# Mutating a nanobody against glycine--tRNA ligase beta subunit

The target is the glycine--tRNA ligase beta subunit from Candidatus Pelagibacter sp., possibly a single domain of it.

Target sequence: MNNTTDPGLFINDYEKYLYTKILEIRKYFTSVNRDENYEKSLNILASSKKEIFDFFDNVIVNHEDESIKKNRLELLQMLCKTFDNYINFSSIESL

Starting nanobody, numbered sequentially along its chain: QVQLQESGGGLVQAGGSLRLSCAASGNTAGLVRMGWYRQAPGKEREFVAAIFLNILTDYADSVKGRFTISRDNAKNTVYLQMNSLKPEDTAVYYCASKALGYWGQGTQVTVSS

Backbone model:
Amino acid sequence: MNNTTDPGLFINDYEKYLYTKILEIRKYFTSVNRDENYEKSLNILASSKKEIFDFFDNVIVNHEDESIKKNRLELLQMLCKTFDNYINFSSIESL
Amino acid sequence: QVQLQESGGGLVQAGGSLRLSCAASGNTAGLVRMGWYRQAPGKEREFVAAIFLNILTDYADSVKGRFTISRDNAKNTVYLQMNSLKPEDTAVYYCASKALGYWGQGTQVTVSS
């Protein structure tokens, strides 16, 4: 998946923290080998909770500047696709 | 373009339980994080709970262990199960997609001692 999010348009540290965390998660999943275990995969996904919730708590996506708004929406798309690539969200719907 | 409607509020005795619902309609595809907030009279609106997709949740310290947020994507509905209610939980409860700026009208919860 190509990264369309432009870090040069971040005006909020929470955008930067989330973006960096997403890249870390993607790097982990692209380094697939048989010695990785299920517990490590869960730990890295759980470690993203702070960055995810801090972003949603501190960042208004519907920003007045259209370039910033678009970039924030693209960051959210990047986040969702990263979780789609690891976890089948439809299989969790009954929680 | 998104409408959020809360329901399930009411009057309940301390120690009791209520389940709030938040039905979403319109263009709901982007509602990946949903939250519950509350506002008591004369106070600012405060965070209660949030859910990201169906897998990550967060709670205010004051409600941890008593409240549970969940969601049913097939019904486009988010729930707040409130157990062991206290008079301090009395407030208008709002569901929201805060980052996108969508808020419901609110539902009153009143907990009597």

Every structure and binding effect described here is a computer prediction, not a measurement.

## Step 1: Asp58Asn

Problem: What happens when Asp58Asn removes a negative charge from the binder's CDR2?

Solution: Computed binding stays about level. Asp58 rests against target Lys49 and Phe53, close to the like charge of target Asp57. Asparagine keeps the contacts and removes the possible repulsion, so that repulsion seems to cost little. The starting design remains the current lead.

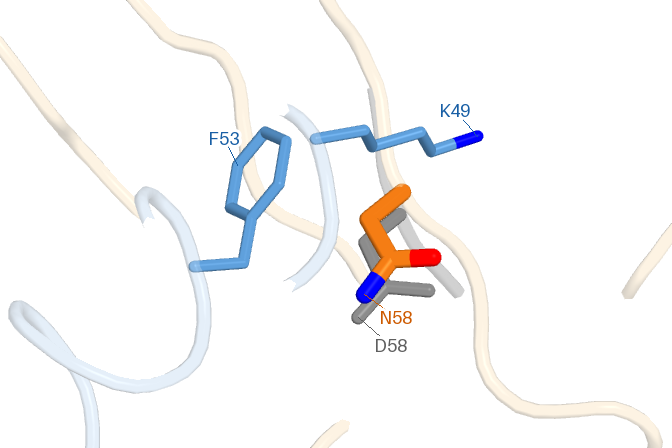
Asp58Asn beside target Lys49 and Phe53, with the old side chain in gray, the new one in orange and target residues in blue. Dashes in these pictures mark polar contacts in a single prediction; some don't hold up in repeat predictions, and the text doesn't count them.

## Step 2: Leu56Phe

Problem: Leu56Phe puts an aromatic ring into CDR2. How does the design fare?

Solution: It outperforms the current lead in silico. Leucine touches target Lys49 and Phe53, while phenylalanine also reaches target Ala46, Ile52 and Phe83. Elsewhere, binder Leu100 gains a backbone hydrogen bond to target Asn62, and binder Asp58 loses touch with target Lys49. The broader ring probably covers this largely nonpolar helical surface more fully. The mutation is kept.

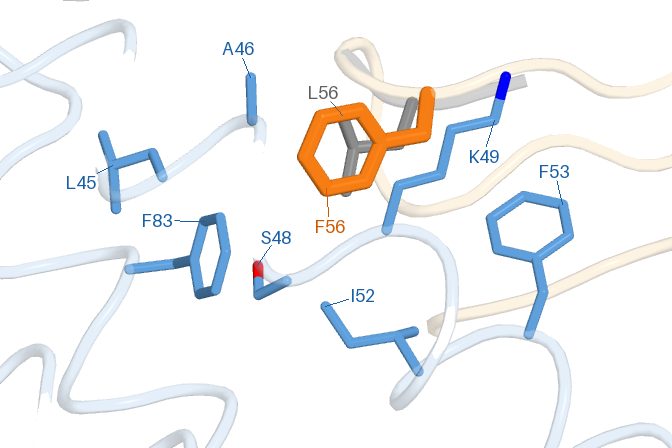
Leu56Phe among target Ala46, Lys49, Ile52, Phe53 and Phe83.

## Step 3: Ala29Leu

Problem: What does a larger nonpolar side chain in CDR1, Ala29Leu, do?

Solution: It is predicted to boost binding. Neither alanine nor leucine holds a consistent contact with the target at this stage, so the contacts do not explain the gain. Leu29 joins Phe56 in the current lead.

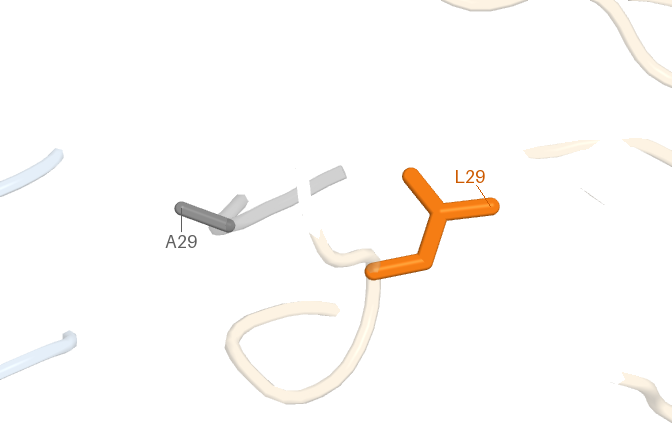
Ala29Leu, with the old binder overlaid on the new pose and no target residue near enough to draw.

## Step 4: Val32Asn

Problem: Val32Asn makes a small CDR1 side chain polar. How does the interface respond?

Solution: The modelled interface deteriorates sharply. Valine lies against target Phe56, whereas asparagine meets target Cys80 instead. An amide is probably a poor substitute for a nonpolar group beside that aromatic ring. The binder keeps Val32.

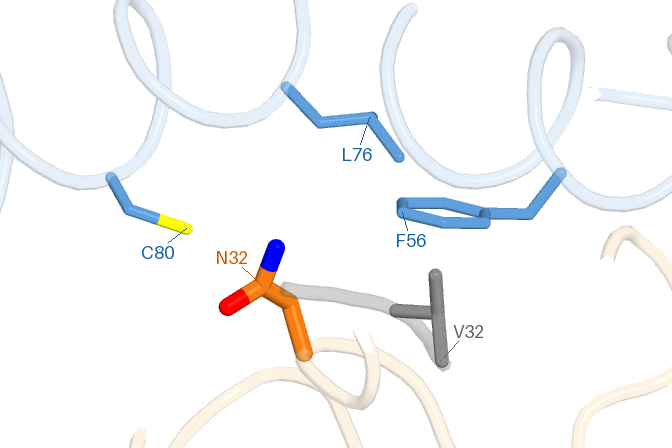
Val32Asn with target Phe56, Leu76 and Cys80.

## Step 5: Asp58Asn

Problem: How does Asp58Asn behave in a binder that now carries Leu29 and Phe56?

Solution: The prediction is again essentially a tie. Aspartate and asparagine both touch target Phe53, suggesting that the charge at this CDR2 position matters little. The current lead is unchanged.

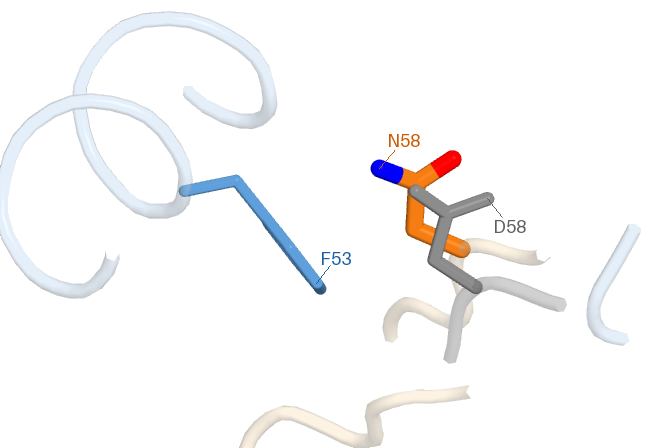
Asp58Asn next to target Phe53.

## Step 6: Asp58Leu

Problem: What follows when Asp58Leu makes the same position hydrophobic?

Solution: The variant comes out far behind in the prediction. Aspartate sits against target Phe53, but with leucine the binder cannot be placed reliably, so its contacts are unknown. Since asparagine is tolerated, the position may need polarity more than charge. Asp58 stays.

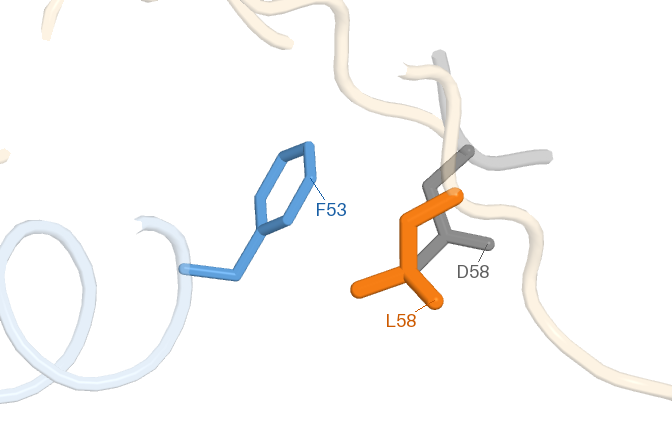
Asp58Leu with target Phe53.

## Step 7: Leu53Arg

Problem: Leu53Arg brings a long, positively charged side chain into CDR2. What is the effect?

Solution: Computed binding goes up. Leucine touches target Cys80 and Phe83. Arginine gives up Cys80, stays against Phe83 and forms a salt bridge with target Asp84, although binder Phe56 loses its own contact with Phe83. Arginine plausibly suits this spot because its hydrocarbon stem can lie along the ring while its tip reaches the acid. The mutation is carried forward.

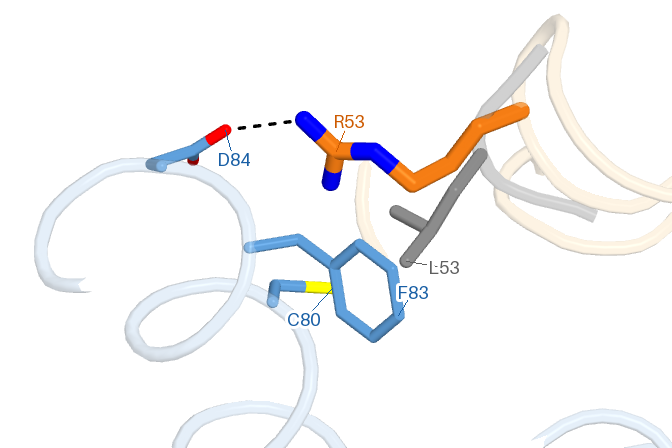
Leu53Arg beside target Cys80, Phe83 and Asp84.

## Step 8: Phe56Tyr

Problem: How does adding a hydroxyl to a CDR2 ring, Phe56Tyr, affect the binder?

Solution: The variant underperforms in silico. Tyrosine retains target Lys49, Ile52 and Phe53, trades Ala46 for Phe83, and hydrogen bonds to target Ser48 and the backbone of target Leu45. These bonds may not repay the cost of taking the hydroxyl out of water. The current lead retains Phe56.

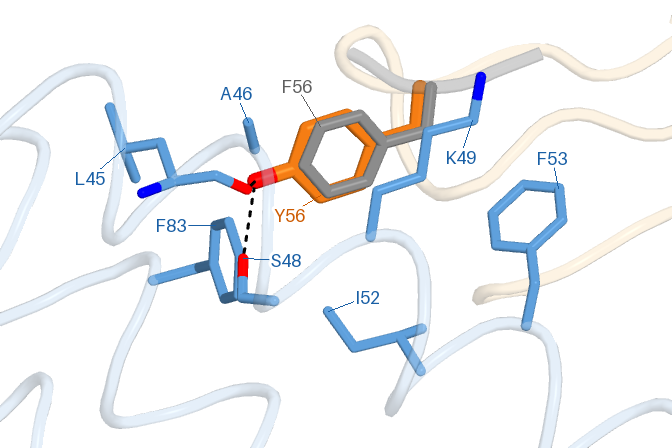
Phe56Tyr among target Leu45, Ala46, Ser48, Lys49, Ile52, Phe53 and Phe83.

## Step 9: Leu100Asn

Problem: Leu100Asn swaps a nonpolar CDR3 side chain for an amide. What does the prediction say?

Solution: Computed binding goes down. Both residues touch Val61 in a target loop, but asparagine lacks the backbone hydrogen bond to target Asn62. Leucine's nonpolar contact may help hold the main chain in position for that bond. Leu100 is retained.

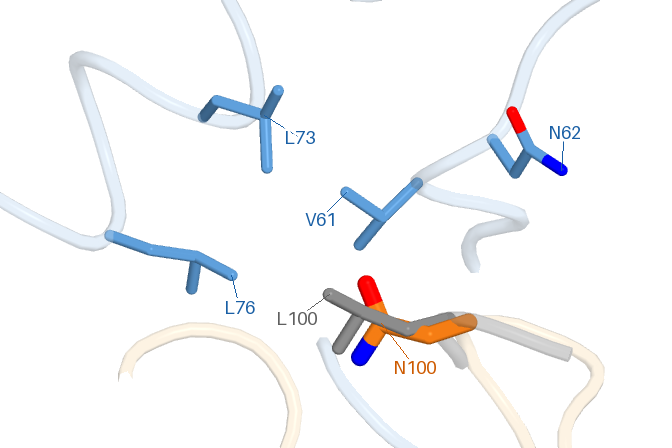
Leu100Asn with target Val61, Asn62, Leu73 and Leu76.

## Step 10: Phe56Asp

Problem: What happens when Phe56Asp replaces a CDR2 ring with a short acid?

Solution: The modelled interface deteriorates badly. Aspartate keeps target Lys49 and Phe53 and forms a salt bridge with the lysine, but loses Ala46 and Ile52.

The binder also shifts. Its Thr28 meets target Leu73, and its Leu31 meets target Leu76 and Gln77, while its Leu29, Val32 and Phe52 part from target Leu76, Cys80 and Phe53, respectively. A charge pair apparently cannot replace the ring's nonpolar coverage, and the mutation is dropped.

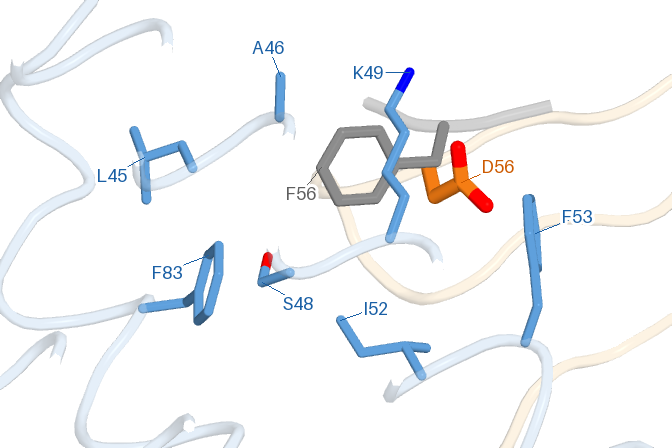
Phe56Asp amid target Ala46, Lys49, Ile52 and Phe53.

## Step 11: Arg53Gly

Problem: Arg53Gly removes a CDR2 side chain altogether. How does the variant compare?

Solution: It underperforms by a wide margin in silico. Arginine's salt bridge to target Asp84 and contact with target Phe83 disappear, and glycine only grazes target Phe89. Binder Phe56 regains Phe83, but that seems too little to compensate, and glycine may also loosen the loop. Arg53 stays.

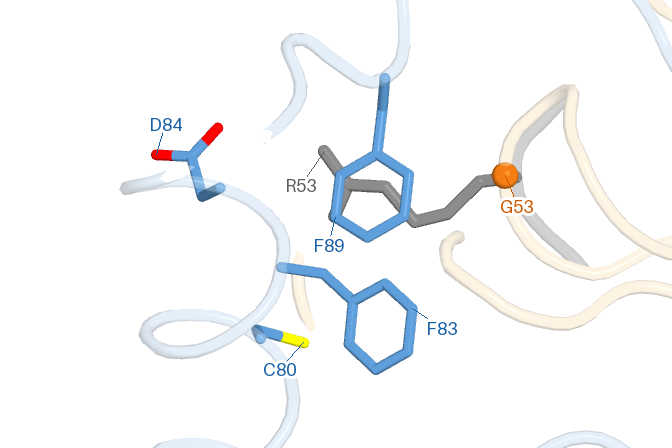
Arg53Gly with target Cys80, Phe83, Asp84 and Phe89.

## Step 12: Phe56Ile

Problem: What comes of Phe56Ile, which keeps this CDR2 position nonpolar but makes it aliphatic?

Solution: It is predicted to diminish binding. Isoleucine touches target Lys49 and Phe53 but misses Ala46 and Ile52. Binder Ala50 picks up target Phe53 and binder Asp58 forms a salt bridge with target Lys49, while binder Arg53 leaves target Phe83. Together with the earlier leucine, this suggests that the ring's reach matters as well as its hydrophobicity. The binder keeps Phe56.

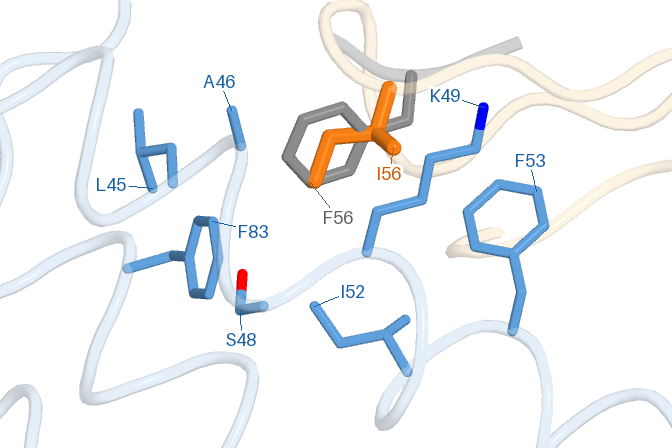
Phe56Ile beside target Ala46, Lys49, Ile52 and Phe53.

## Step 13: Phe52Arg

Problem: Phe52Arg exchanges another CDR2 ring for a positive charge. What results?

Solution: Computed binding drops steeply. Binder Phe52 nestles among target Ile52, Phe53, Phe56, Leu79 and Phe83, whereas the arginine variant finds no dependable binding position. A charged group is probably hard to accommodate in so hydrophobic a patch. The mutation is not kept.

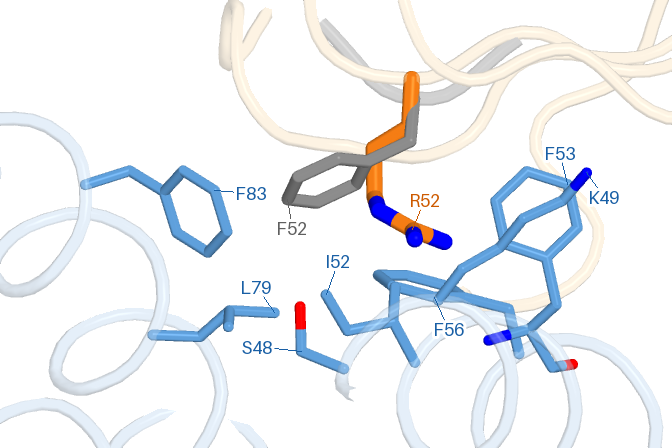
Phe52Arg overlaid on the earlier design's pose, with target Ile52, Phe53, Phe56, Leu79 and Phe83.

## Step 14: Val32Ile

Problem: How does the design respond when Val32Ile adds a carbon in CDR1?

Solution: The modelled interface holds steady. Valine now touches both Phe56 and Cys80 of the target, and isoleucine does the same. Set beside the asparagine result, this implies that nonpolar character counts for more than a small size difference. Val32 remains.

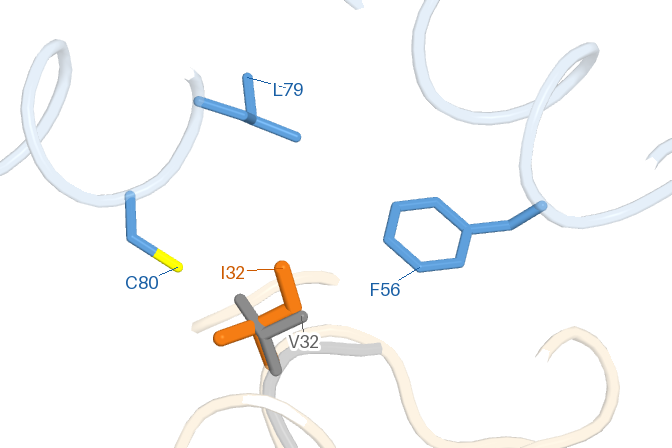
Val32Ile with target Phe56, Leu79 and Cys80.

## Step 15: Ile51Asp

Problem: Ile51Asp turns a hydrophobic CDR2 residue into an acid. What changes?

Solution: Predicted binding is about the same. Neither residue has a lasting contact with the target. Binder Leu31 gains target Leu76, Gln77 and Cys80, while binder Leu29, Val32 and Phe52 lose target Leu76, Cys80 and Phe83, respectively. These changes may roughly cancel. The current lead keeps Ile51.

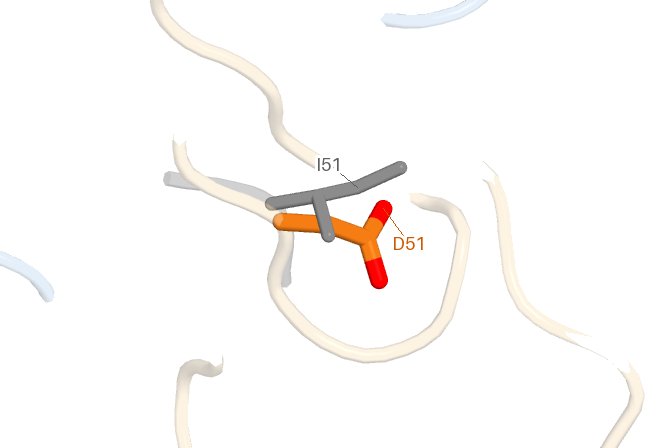
Ile51Asp, with no target residue close enough to show.

## Step 16: Leu29Met

Problem: What is the effect of Leu29Met, which puts a more flexible side chain in CDR1?

Solution: The variant runs about even in silico. In the current lead, Leu29 now lies against target Leu73 and Leu76, whereas methionine has no stable partner. Binder Leu31 gains target Gln77 and Cys80, and binder Arg53 also reaches Cys80. This may offset both the loss at position 29 and the departure of binder Val32 from Cys80 and of binder Phe52 and Arg53 from target Phe83. Leu29 stays.

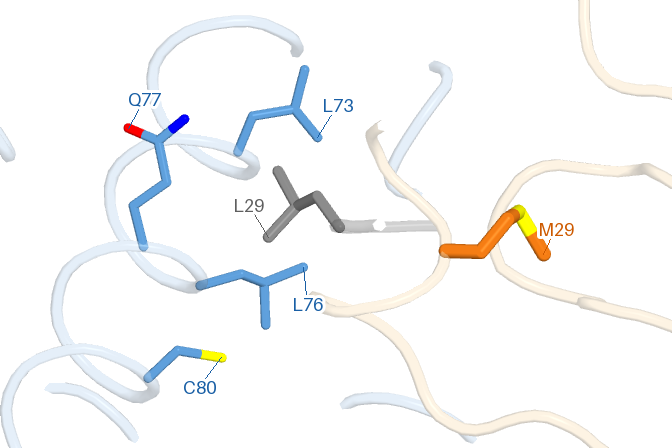
Leu29Met near target Leu73, Leu76, Gln77 and Cys80.

## Step 17: Phe52Ile

Problem: Phe52Ile substitutes a smaller, branched hydrophobic residue in CDR2. How does it fare?

Solution: It is predicted to diminish binding greatly. Isoleucine keeps target Ile52, Phe53 and Phe56 but falls short of Leu79 and Phe83, and binder Phe56 loses target Ala46. Binder Leu29 reaches target Gln77, and new hydrogen bonds join binder Ile55 and Thr57 to target Leu95 and Ser94, respectively. Spanning the whole hydrophobic patch appears to matter more than these additions. Phe52 is retained.

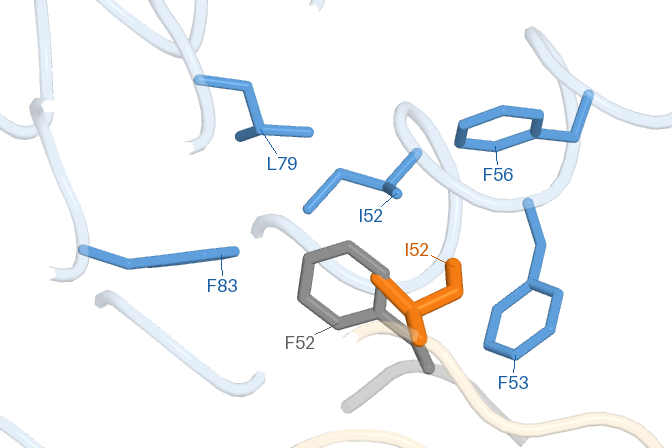
Phe52Ile among target Ile52, Phe53, Phe56, Leu79 and Phe83.

## Step 18: Ile51Phe

Problem: What happens when Ile51Phe adds a ring at the neighboring CDR2 position?

Solution: The design comes out far behind in the prediction. Isoleucine has no regular target partner, and phenylalanine merely brushes target Phe53. Binder Phe56 gains target Leu45, but binder Val32 loses target Phe56 and binder Arg53 loses target Phe83. Because aspartate is tolerated here, the likelier trouble is bulk that disturbs the surrounding loops. Ile51 stays.

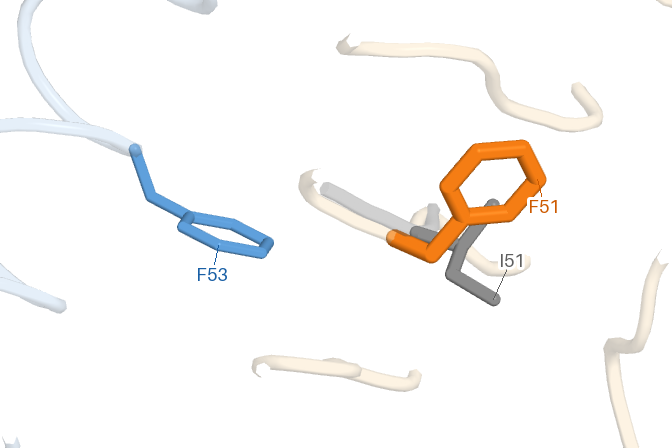
Ile51Phe with target Phe53.

## Step 19: Phe52Tyr

Problem: Phe52Tyr gives this CDR2 ring a hydroxyl. What is the outcome?

Solution: Computed binding hardly moves. Like phenylalanine, tyrosine touches target Ile52, Phe53, Phe56, Leu79 and Phe83. Binder Leu31 takes over target Leu76 and Cys80 from binder Leu29 and Val32, and binder Arg53 slips off target Phe83. Given the arginine and isoleucine results, the aromatic ring seems to be the essential feature. The current lead is unchanged.

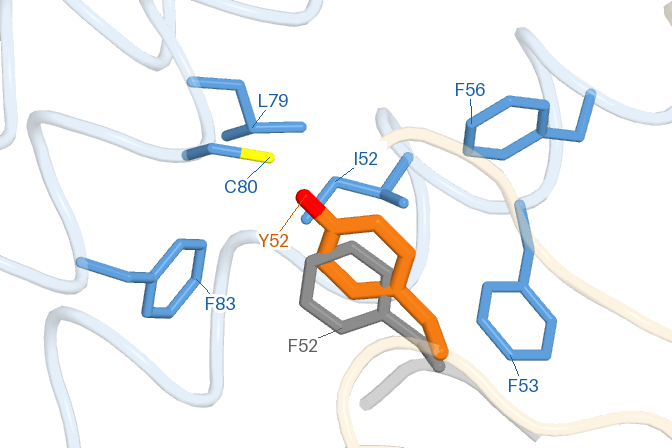
Phe52Tyr amid target Ile52, Phe53, Phe56, Leu79, Cys80 and Phe83.

## The resulting design: Ala29Leu, Leu53Arg and Leu56Phe

The best design overall is the one reached in step 7. It carries these three mutations and far outperforms the starting nanobody in silico.

Final sequence: QVQLQESGGGLVQAGGSLRLSCAASGNTLGLVRMGWYRQAPGKEREFVAAIFRNIFTDYADSVKGRFTISRDNAKNTVYLQMNSLKPEDTAVYYCASKALGYWGQGTQVTVSS

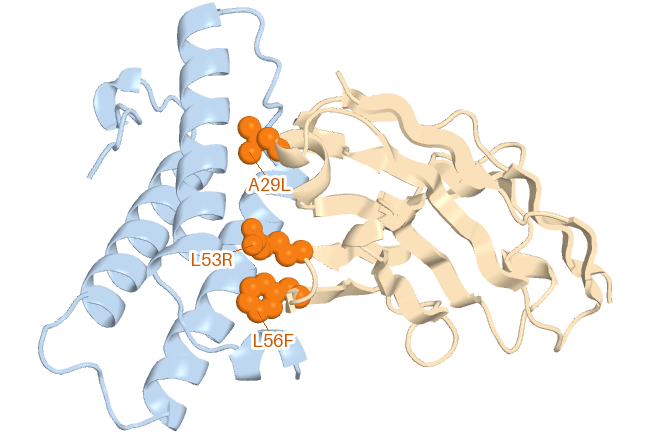
The whole final complex, with the target in pale blue, the binder in pale orange and the side chains that differ from the start as orange spheres.

## What this target wants from a binder

The predictions favor aromatic CDR2 side chains laid across the target's hydrophobic helices. Binder position 52 does best with phenylalanine or tyrosine, spanning target Ile52, Phe53, Phe56, Leu79 and Phe83. Binder position 56 is more selective, preferring phenylalanine against target Ala46, Lys49, Ile52 and Phe53. At binder position 53, arginine is favored, touching target Phe83 and pairing with target Asp84.

Around this core, the models prefer valine or isoleucine at binder position 32, leucine or methionine at 29, aspartate or asparagine at 58, and leucine at 100. The final model also retains a salt bridge from binder Arg33 to target Asp57, and hydrogen bonds from binder Lys98 and Ala99 to the backbones of target Asp57 and Val61, though no step tests their importance.

The predictions argue against arginine or isoleucine at binder position 52, smaller or more polar residues at 56, asparagine at 32 or 100, glycine at 53, leucine at 58 and a bulky ring at 51. In these models, a new hydrogen bond or salt bridge does not make up for a poorer nonpolar fit.